Side-chain swaps in a nanobody designed against a DNA glycosylase

The target is a DNA glycosylase from Actinomycetota, or possibly one domain of it: MSESLDDLPEVADLAGPGMRLLLVGINPSPLTARTGYHFAHPGNRFYPALRRAGVLPEAARTPELAAPVLVERGVGITNLSPRPTARADELDDEEVRAGRERVTAAVRAHGPRVVAVAGVTSYRVAFADRRARLGRQAHDLEGAELWVVPNPSGLNAHATIDSLARDYREVAEAAGVPLDDVPTLP

The starting binder is a nanobody, numbered sequentially along its chain: QVQLVETGGGLVQAGGSLRLSCAASGNISSLNIMGWFRQAPGKQRELVAAILKIGVPLYADSVKGRFTISRDNTKGSVYLQMNSLKPEDTAVYYCAATENPNNFINFKYWGRGTQVTVSS

A model of the two together, with the target as the first chain:
């Protein structure tokens, strides 16, 4: 059943006190908008990757179970755009560029040590840095280290759960996020 | 649209226990997160514990292992069992609730608070 995307509510950021790491998605999926939980699409590898990375325990199998653990460990989530779409490429560049200001405001409000944008292409548009690559960027954002990590979407053909886990564990370590012991990542 | 009323505060010796209760009335079926904040004199209000409608709790580091939060969705009640109390736990404790499953900082509904005083 197809519903109008114009009727979907905006999704509130995941936030709690003592934020260390702010993860920045591109925009909510329709399922995220309906449920209120970030990265809710079943094909999204965000939660499997975070469990493999030790950011989440194995017991945090659903977004509902994961959200309080993320907050407790100092992890927050926002998006470049609040507007839900079925695919991120449905956002025009102007919406993505506006996302820099949105993220900057979130960094000011929460004071994380690290902010990480999940998607190189969208980062390049939002931050006007067409040559940006994965990893830590040369410039900070409002006192936070600025990083780019891969888009965890199941549509990202260049990433696996293991490769995502490696990148997301690295940024979590930089932020000082408490991590579980996990088998060695390849 | 939602009212929250705390009970169970009081004076207790260090090492003792107290149980706080909070009753919600109104549109309680819409509440997702319920919890407890506290504010000591001269300090900012801080989250103590929260619990989602599905029963998953979250605790501040300073109370983990000593406090237990629970909730009764049918009654719209939330409880805080506080064991091994310390003088540092002295504060006004506020019940709070929100429909928003993502915001553990700014809750929409607040009780008037109940005083907890822990003497040395």
């Amino acid at each position: 059943m197809s519903e109008s995307l114009d009727d979907l509510p905006e999704v509130a950021d995941l936030a709690g006190p003592g934020m260390r790491l702010l993860l920045v998605g591109i925009n909510p999926s329709p399922l995220t908008a309906r449920t209120g939980y970030h990265f809710a699409h079943p094909g999204n590898r965000f939660y499997p990757a975070l469990r493999r990375a030790g950011v989440l325990p194995e017991a945090a199998r659903t977004p509902e179970l994961a959200a309080p653990v993320l907050v407790e460990r100092g992890v927050g989530i926002t998006n470049l755009s609040p507007r839900p779409t079925a695919r991120a490429d449905e956002l025009d560049d102007e919406e993505v560029r506006a996302g820099r200001e949105r993220v900057t405001a979130a960094v000011r409000a929460h004071g994380p040590r690290v902010v990480a944008v999940a998607g190189v292409t969208s980062y390049r548009v939002a931050f006007a840095d067409r040559r940006a690559r994965l990893g830590r960027q040369a410039h900070d954002l409002e006192g936070a280290e600025l990083w780019v990590v891969p888009n965890p979407s199941g549509l990202n053909a260049h990433a696996t759960i293991d490769s995502l886990a490696r990148d997301y564990r690295e940024v979590a370590e930089a932020a000082g996020v408490p991590l579980d012991d996990v088998p060695t990542l390849p | 649209q939602v009212q929250l009323v705390e009970t169970g505060g009081g004076l207790v010796q260090a090492g003792g226990s107290l149980r706080l209760s909070c009753a919600a009335s109104g549109n309680i079926s819409s509440l997702n997160i319920m919890g407890w904040f506290r504010q000591a004199p001269g300090k900012q209000r801080e989250l103590v514990a929260a619990i989602l409608k599905i029963g998953v709790p979250l605790y501040a580091d300073s109370v983990k292992g000593r406090f237990t939060i629970s909730r009764d969705n049918t009654k719209g009640s939330v409880y805080l069992q506080m064991n091994s109390l310390k003088p540092e736990d002295t504060a006004v404790y506020y019940c709070a609730a929100t429909e928003n499953p993502n915001n553990f900082i700014n809750f929409k509904y607040w009780g008037r608070g109940t005083q907890v005083t822990v003497s040395s």

All structures and effects described here come from computational prediction, and none has been confirmed by experiment.

The first candidate swaps N to R at position 100 in the binder's CDR3, where the asparagine only grazes target A12. It ranks higher than the starting design and becomes the parent sequence, on which further swaps are made and judged. The arginine brushes target P9 and E10, while binder N102 stops resting against target D13. A positive charge near the acidic E10 may help, although contacts this light do not establish a cause.

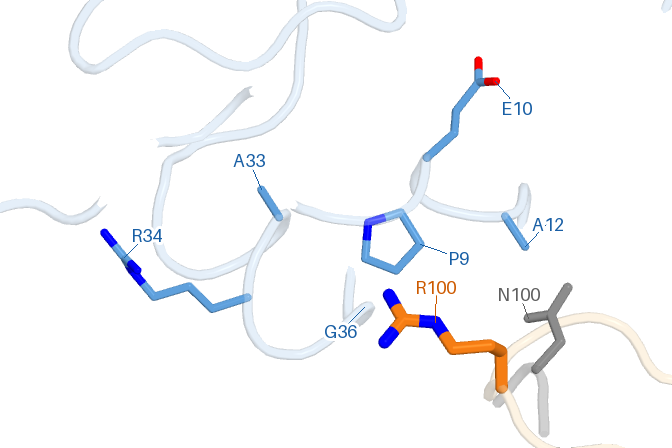
The N to R swap at position 100 near target P9, E10 and A12, with the old side chain in gray, the new one in orange and target residues in blue. Each close-up shows one of several predicted models, with close polar atoms joined by dashes; the text follows the consensus of the predictions, so the two can differ.

With R100 in place, the next swap is I to S at position 105, a CDR3 residue that lies against target A15 and G16. Predicted binding is greatly reduced. Serine keeps only a faint contact with A15, and binder N102 loses its packing against target A12. A small polar side chain probably cannot cover this stretch of target loop as the larger, nonpolar isoleucine does.

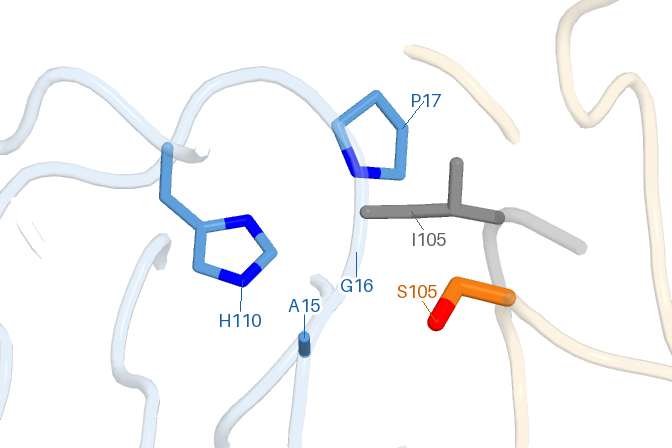
The I to S swap at position 105, with target A15, G16, P17 and H110.

Another CDR3 candidate changes N to D at position 102. The asparagine hydrogen bonds to the backbone of target A12 and G36, sits against A12 and L14, and forms a main-chain hydrogen bond with the backbone of A15. The candidate ranks far lower than the parent sequence, and the binder can no longer be placed reliably on the target. Aspartate has nearly the same shape, but its side chain cannot donate hydrogen bonds, and its negative charge likely sits poorly among backbone carbonyls and near target D13.

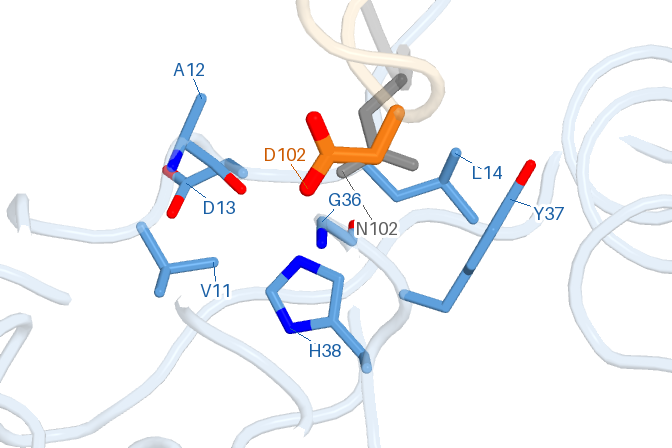
The N to D swap at position 102, among target A12, D13, L14 and G36.

Binder F104 also pairs its backbone with that of target A15, while its ring meets P68 and V71 on a target helix. Swapping F to H at position 104 makes the modelled interaction much weaker. No trustworthy arrangement of the complex emerges. Histidine retains a flat ring, but it is smaller and more polar, presumably a poor match for proline and valine.

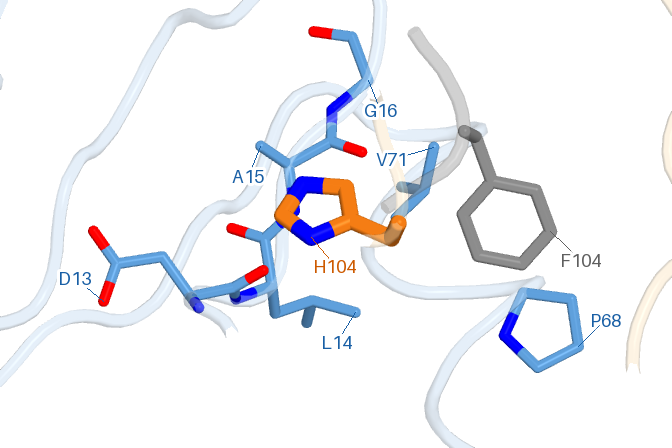
The F to H swap at position 104, laid onto the parent's pose beside target A15, P68 and V71.

The swap of P to G at position 101 replaces a CDR3 proline that rests on target G36 and Y37. It is predicted to destabilize the complex severely. Glycine scarcely reaches Y37, binder N102 loses both its hydrogen bond and its packing with target A12, and binder L58 comes away from target P68. A new hydrogen bond from binder R100 to the backbone of target A33 does not compensate. The proline probably both supplies contact surface and holds the loop in shape for its neighbours.

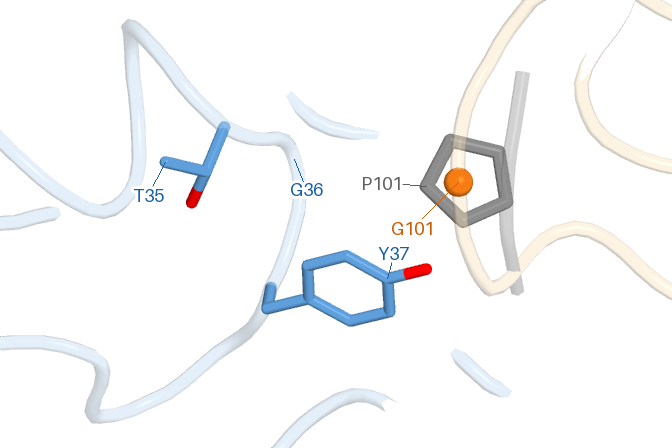
The P to G swap at position 101, next to target T35, G36 and Y37.

Binder N103 makes only glancing contact with target D13 and A15. A candidate with N to F at position 103 underperforms in silico by a wide margin, and its position on the target is uncertain. The sparse contacts of the asparagine do not explain so large a loss. The ring may be hard to accommodate, or the asparagine may support the conformation of CDR3.

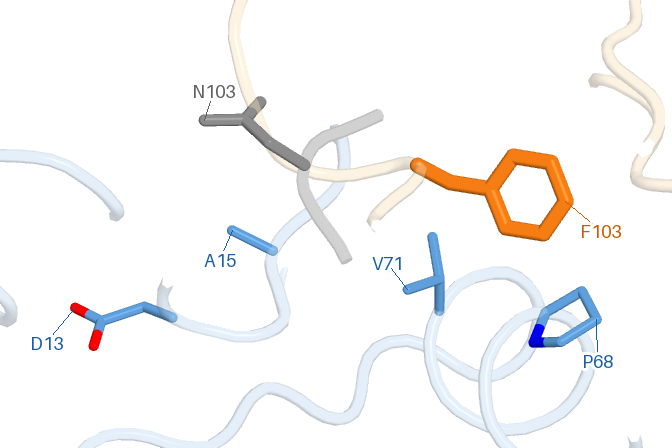
The N to F swap at position 103, overlaid on the parent's pose with target D13, A15, P68 and V71.

In CDR2, the swap of L to F at position 52 alters a residue that leans on target P68. This candidate ranks far below the parent sequence. The phenylalanine touches target A67 as well as P68, but binder L58 loses its own contact with P68. The added bulk seems to disturb how the rest of CDR2 settles on the helix, outweighing the extra contact.

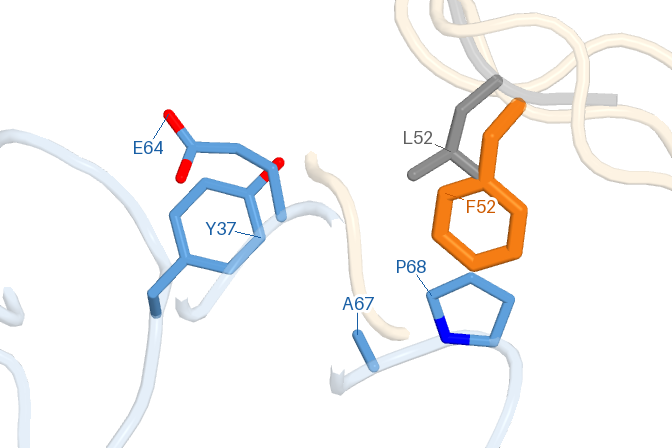
The L to F swap at position 52, with target Y37, E64, A67 and P68.

Changing F to G at position 104 removes the side chain that covers target P68 and V71. Predicted binding is sharply reduced, and the prediction yields no dependable binding geometry. Glycine could in principle still make the backbone hydrogen bond to target A15, so the loss suggests that the ring's nonpolar contact matters, perhaps together with the stiffer backbone of a residue that has a side chain.

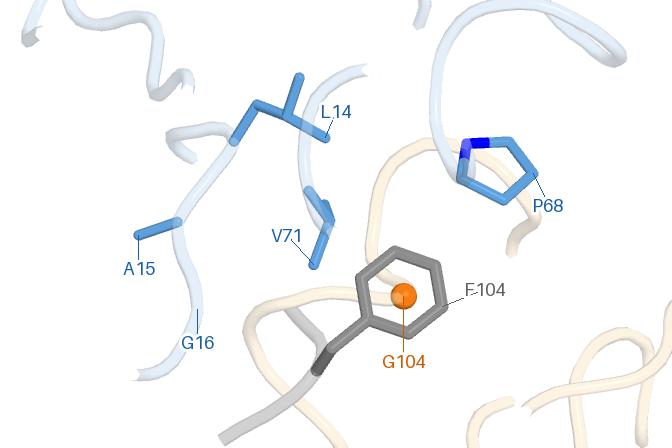
The F to G swap at position 104, with target L14, A15, G16, P68 and V71.

Binder I54, in CDR2, lies against E64 and L65 of the target helix. With I to Y at position 54, the modelled interaction gets far weaker. The tyrosine holds no consistent contact with the target. Its long, rigid ring probably does not fit where isoleucine sits, so the original contacts are lost without replacement.

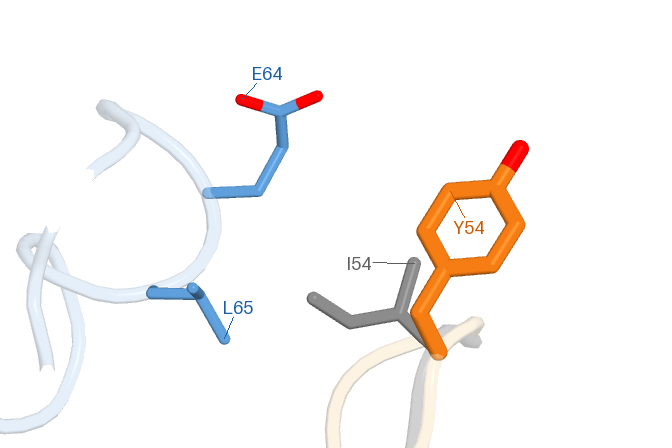
The I to Y swap at position 54, beside target E64 and L65.

The next candidate carries N to L at position 103, replacing the asparagine that skims target D13 and A15. It ranks much lower, and the binder is not docked with any certainty. Leucine is close to asparagine in size, so bulk alone is unlikely to account for both this result and that of phenylalanine. Both replacements are hydrophobic, which points to a need for the polarity or backbone preferences of asparagine.

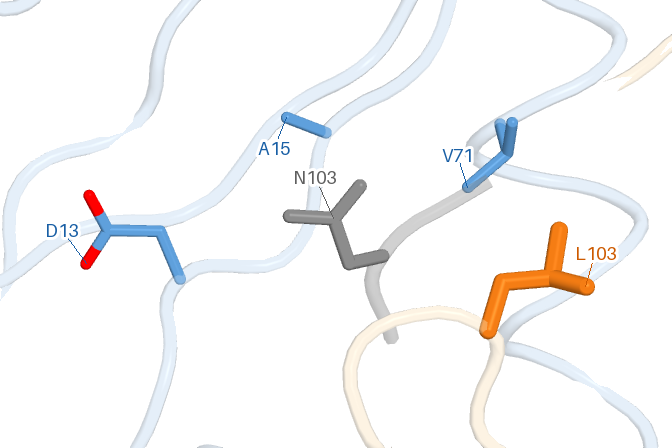
The N to L swap at position 103, near target D13, A15 and V71.

Swapping I to Q at position 54 puts a flexible, polar side chain in place of the isoleucine that contacts target E64 and L65. Predicted binding is essentially unchanged, and the parent sequence keeps I54. Glutamine stays against E64 but gives up L65. Taken with the tyrosine result, this suggests that the site is more sensitive to size and shape than to polarity.

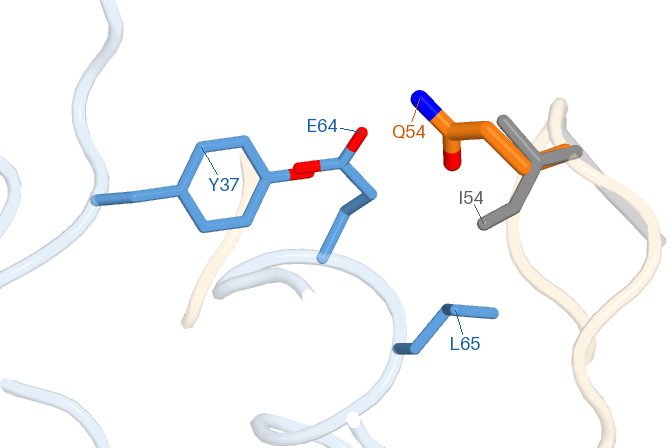
The I to Q swap at position 54, with target Y37, E64 and L65.

A candidate with F to M at position 104 offers target P68 and V71 a flexible nonpolar chain in place of the ring they contact. The swap is predicted to destabilize the complex greatly, leaving the binding mode unresolved. Hydrophobic character alone therefore appears insufficient. Since histidine and glycine also fall far short, the site likely depends on the size, flatness and nonpolar surface of phenylalanine together.

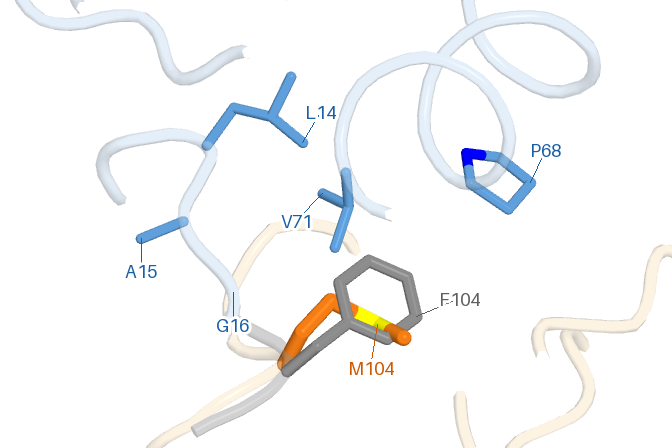
The F to M swap at position 104, superimposed on the parent's pose with target A15, P68 and V71.

The swap of R to W at position 100 replaces the arginine that lightly touches target P9 and E10. The candidate underperforms the parent sequence in silico, so R100 stays. Tryptophan actually makes fuller contact, settling against target P9 and G36. That added packing does not explain the outcome, and a flexible, charged side chain may simply suit the neighbourhood of E10 better than a large aromatic one.

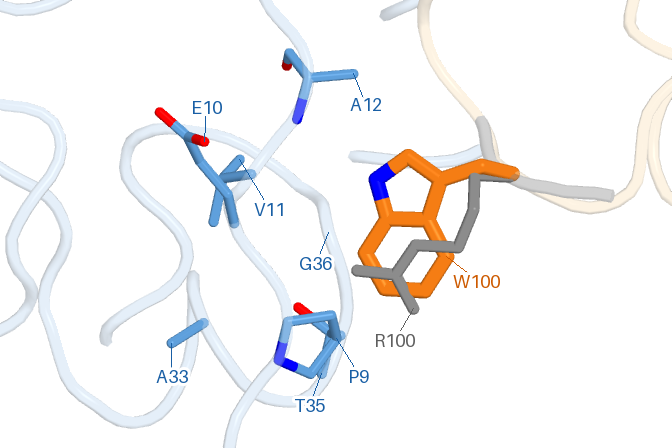
The R to W swap at position 100, with target P9, E10, A12 and G36.

Binder L58, in CDR2, spans P68, V71 and E72 on the target helix. After a swap of L to R at position 58, the modelled interaction is much weaker, and no credible placement of the binder is found. Arginine could in principle pair with E72, but it also brings a long, charged group to the nonpolar P68 and V71, where the compact leucine probably fits better.

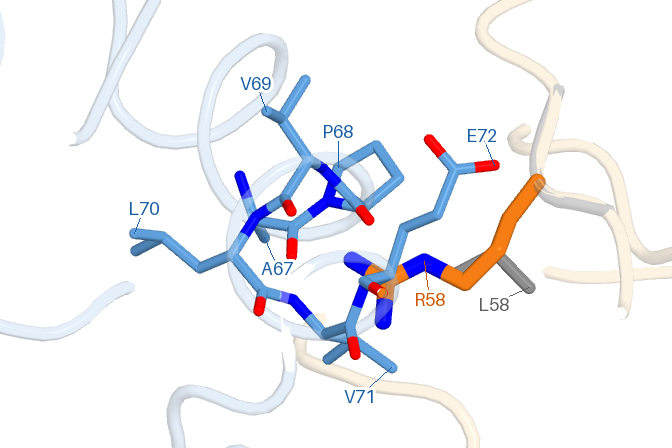
The L to R swap at position 58, laid onto the parent's pose along target A67 to E72.

The following candidate changes L to K at position 58, again replacing the leucine that meets target P68, V71 and E72. It ranks far lower than the parent sequence, with a structure too uncertain for contacts to be assigned. The agreement between lysine and arginine suggests that this position serves mainly as a hydrophobic contact, despite the acidic residue beside it.

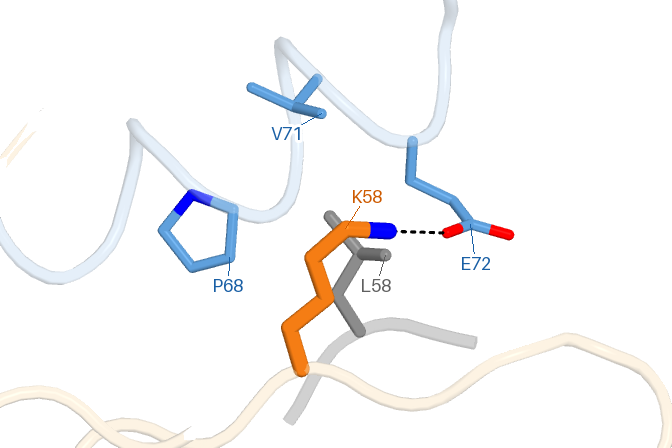
The L to K swap at position 58, with target P68, V71 and E72.

Swapping L to A at position 52 trims the side chain that rests on target P68 to a methyl group. The candidate ranks about level with the parent sequence and is not carried forward. Alanine hardly reaches P68, which implies that the leucine's contact brings little net benefit. The position seems to tolerate lost volume much more readily than the added volume of phenylalanine.

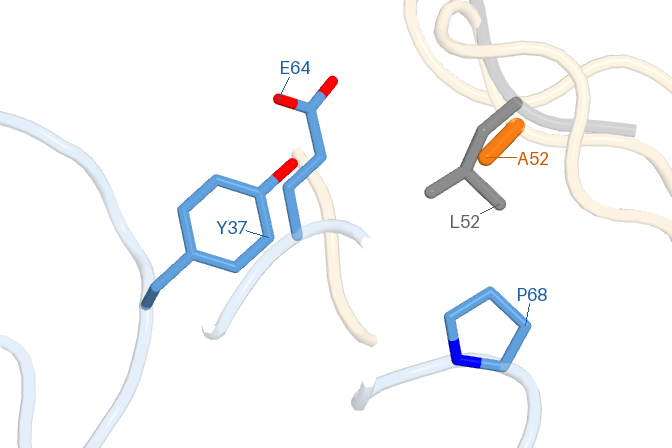
The L to A swap at position 52, near target Y37, E64 and P68.

A candidate with L to T at position 52 replaces the same leucine on target P68 with a short, branched side chain bearing a hydroxyl. Predicted binding is greatly improved, and this becomes the parent sequence. Threonine maintains the contact with P68, and binder V56 now also lies against target L65. Threonine may be small enough to let CDR2 settle onto the helix while, unlike alanine, still reaching P68 fully. No hydrogen bond from its hydroxyl to the target is seen.

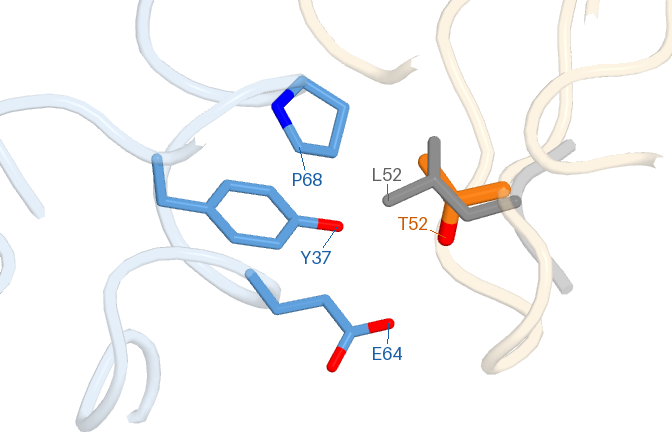
The L to T swap at position 52, near target Y37, E64 and P68.

The best design overall combines N to R at position 100 with L to T at position 52: QVQLVETGGGLVQAGGSLRLSCAASGNISSLNIMGWFRQAPGKQRELVAAITKIGVPLYADSVKGRFTISRDNTKGSVYLQMNSLKPEDTAVYYCAATERPNNFINFKYWGRGTQVTVSS

It ranks far higher than the starting design, and its interface is predicted with confidence. The backbone of binder Y59 now hydrogen bonds to target E72, while binder K64, which forms a salt bridge with E72 in the starting design, simply rests against it. Neither difference can be assigned to a particular swap.

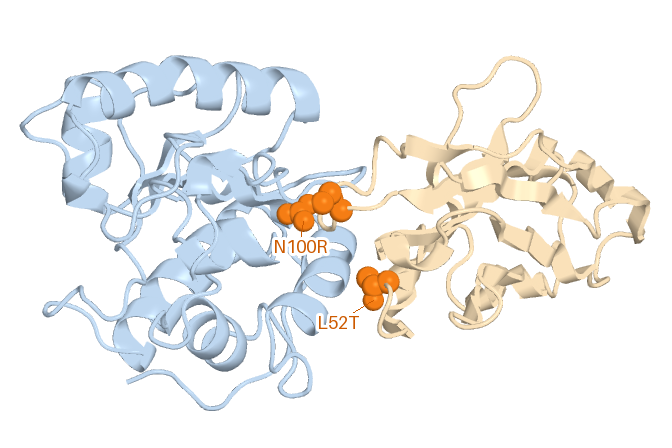
The whole final complex, with the target in pale blue, the binder in pale orange and the changed side chains, T52 and R100, as orange spheres.

For this target, the predictions favor a binder that engages the loops around A12 to P17 and G36 to Y37 together with the helical surface from E64 to E72. In the binder's CDR3, they favor a rigid proline at 101, an asparagine at 102 to hydrogen bond with the target backbone, and a phenylalanine at 104 to link the loop at target A15 with P68 and V71. Asparagine is preferred at 103 despite its light contacts, as are a nonpolar isoleucine at 105 and an arginine at 100. In CDR2, they favor a hydrophobic leucine at 58, a compact threonine at 52 and a medium-sized residue, isoleucine or glutamine, at 54. Binder V56 on the helix and framework L47 on target P17 also belong to the interface, though neither is varied here.

The predictions disfavor the aromatic replacements tried at binder positions 52, 54 and 100, positive charge at 58, negative charge at 102 and hydrophobic residues at 103. They likewise argue against glycine at 101, serine at 105 and giving up the phenylalanine at 104. A larger side chain that touches more of this surface does not necessarily rank higher, and the largest predicted gain comes from a smaller one that keeps its own contact while a neighbour gains another.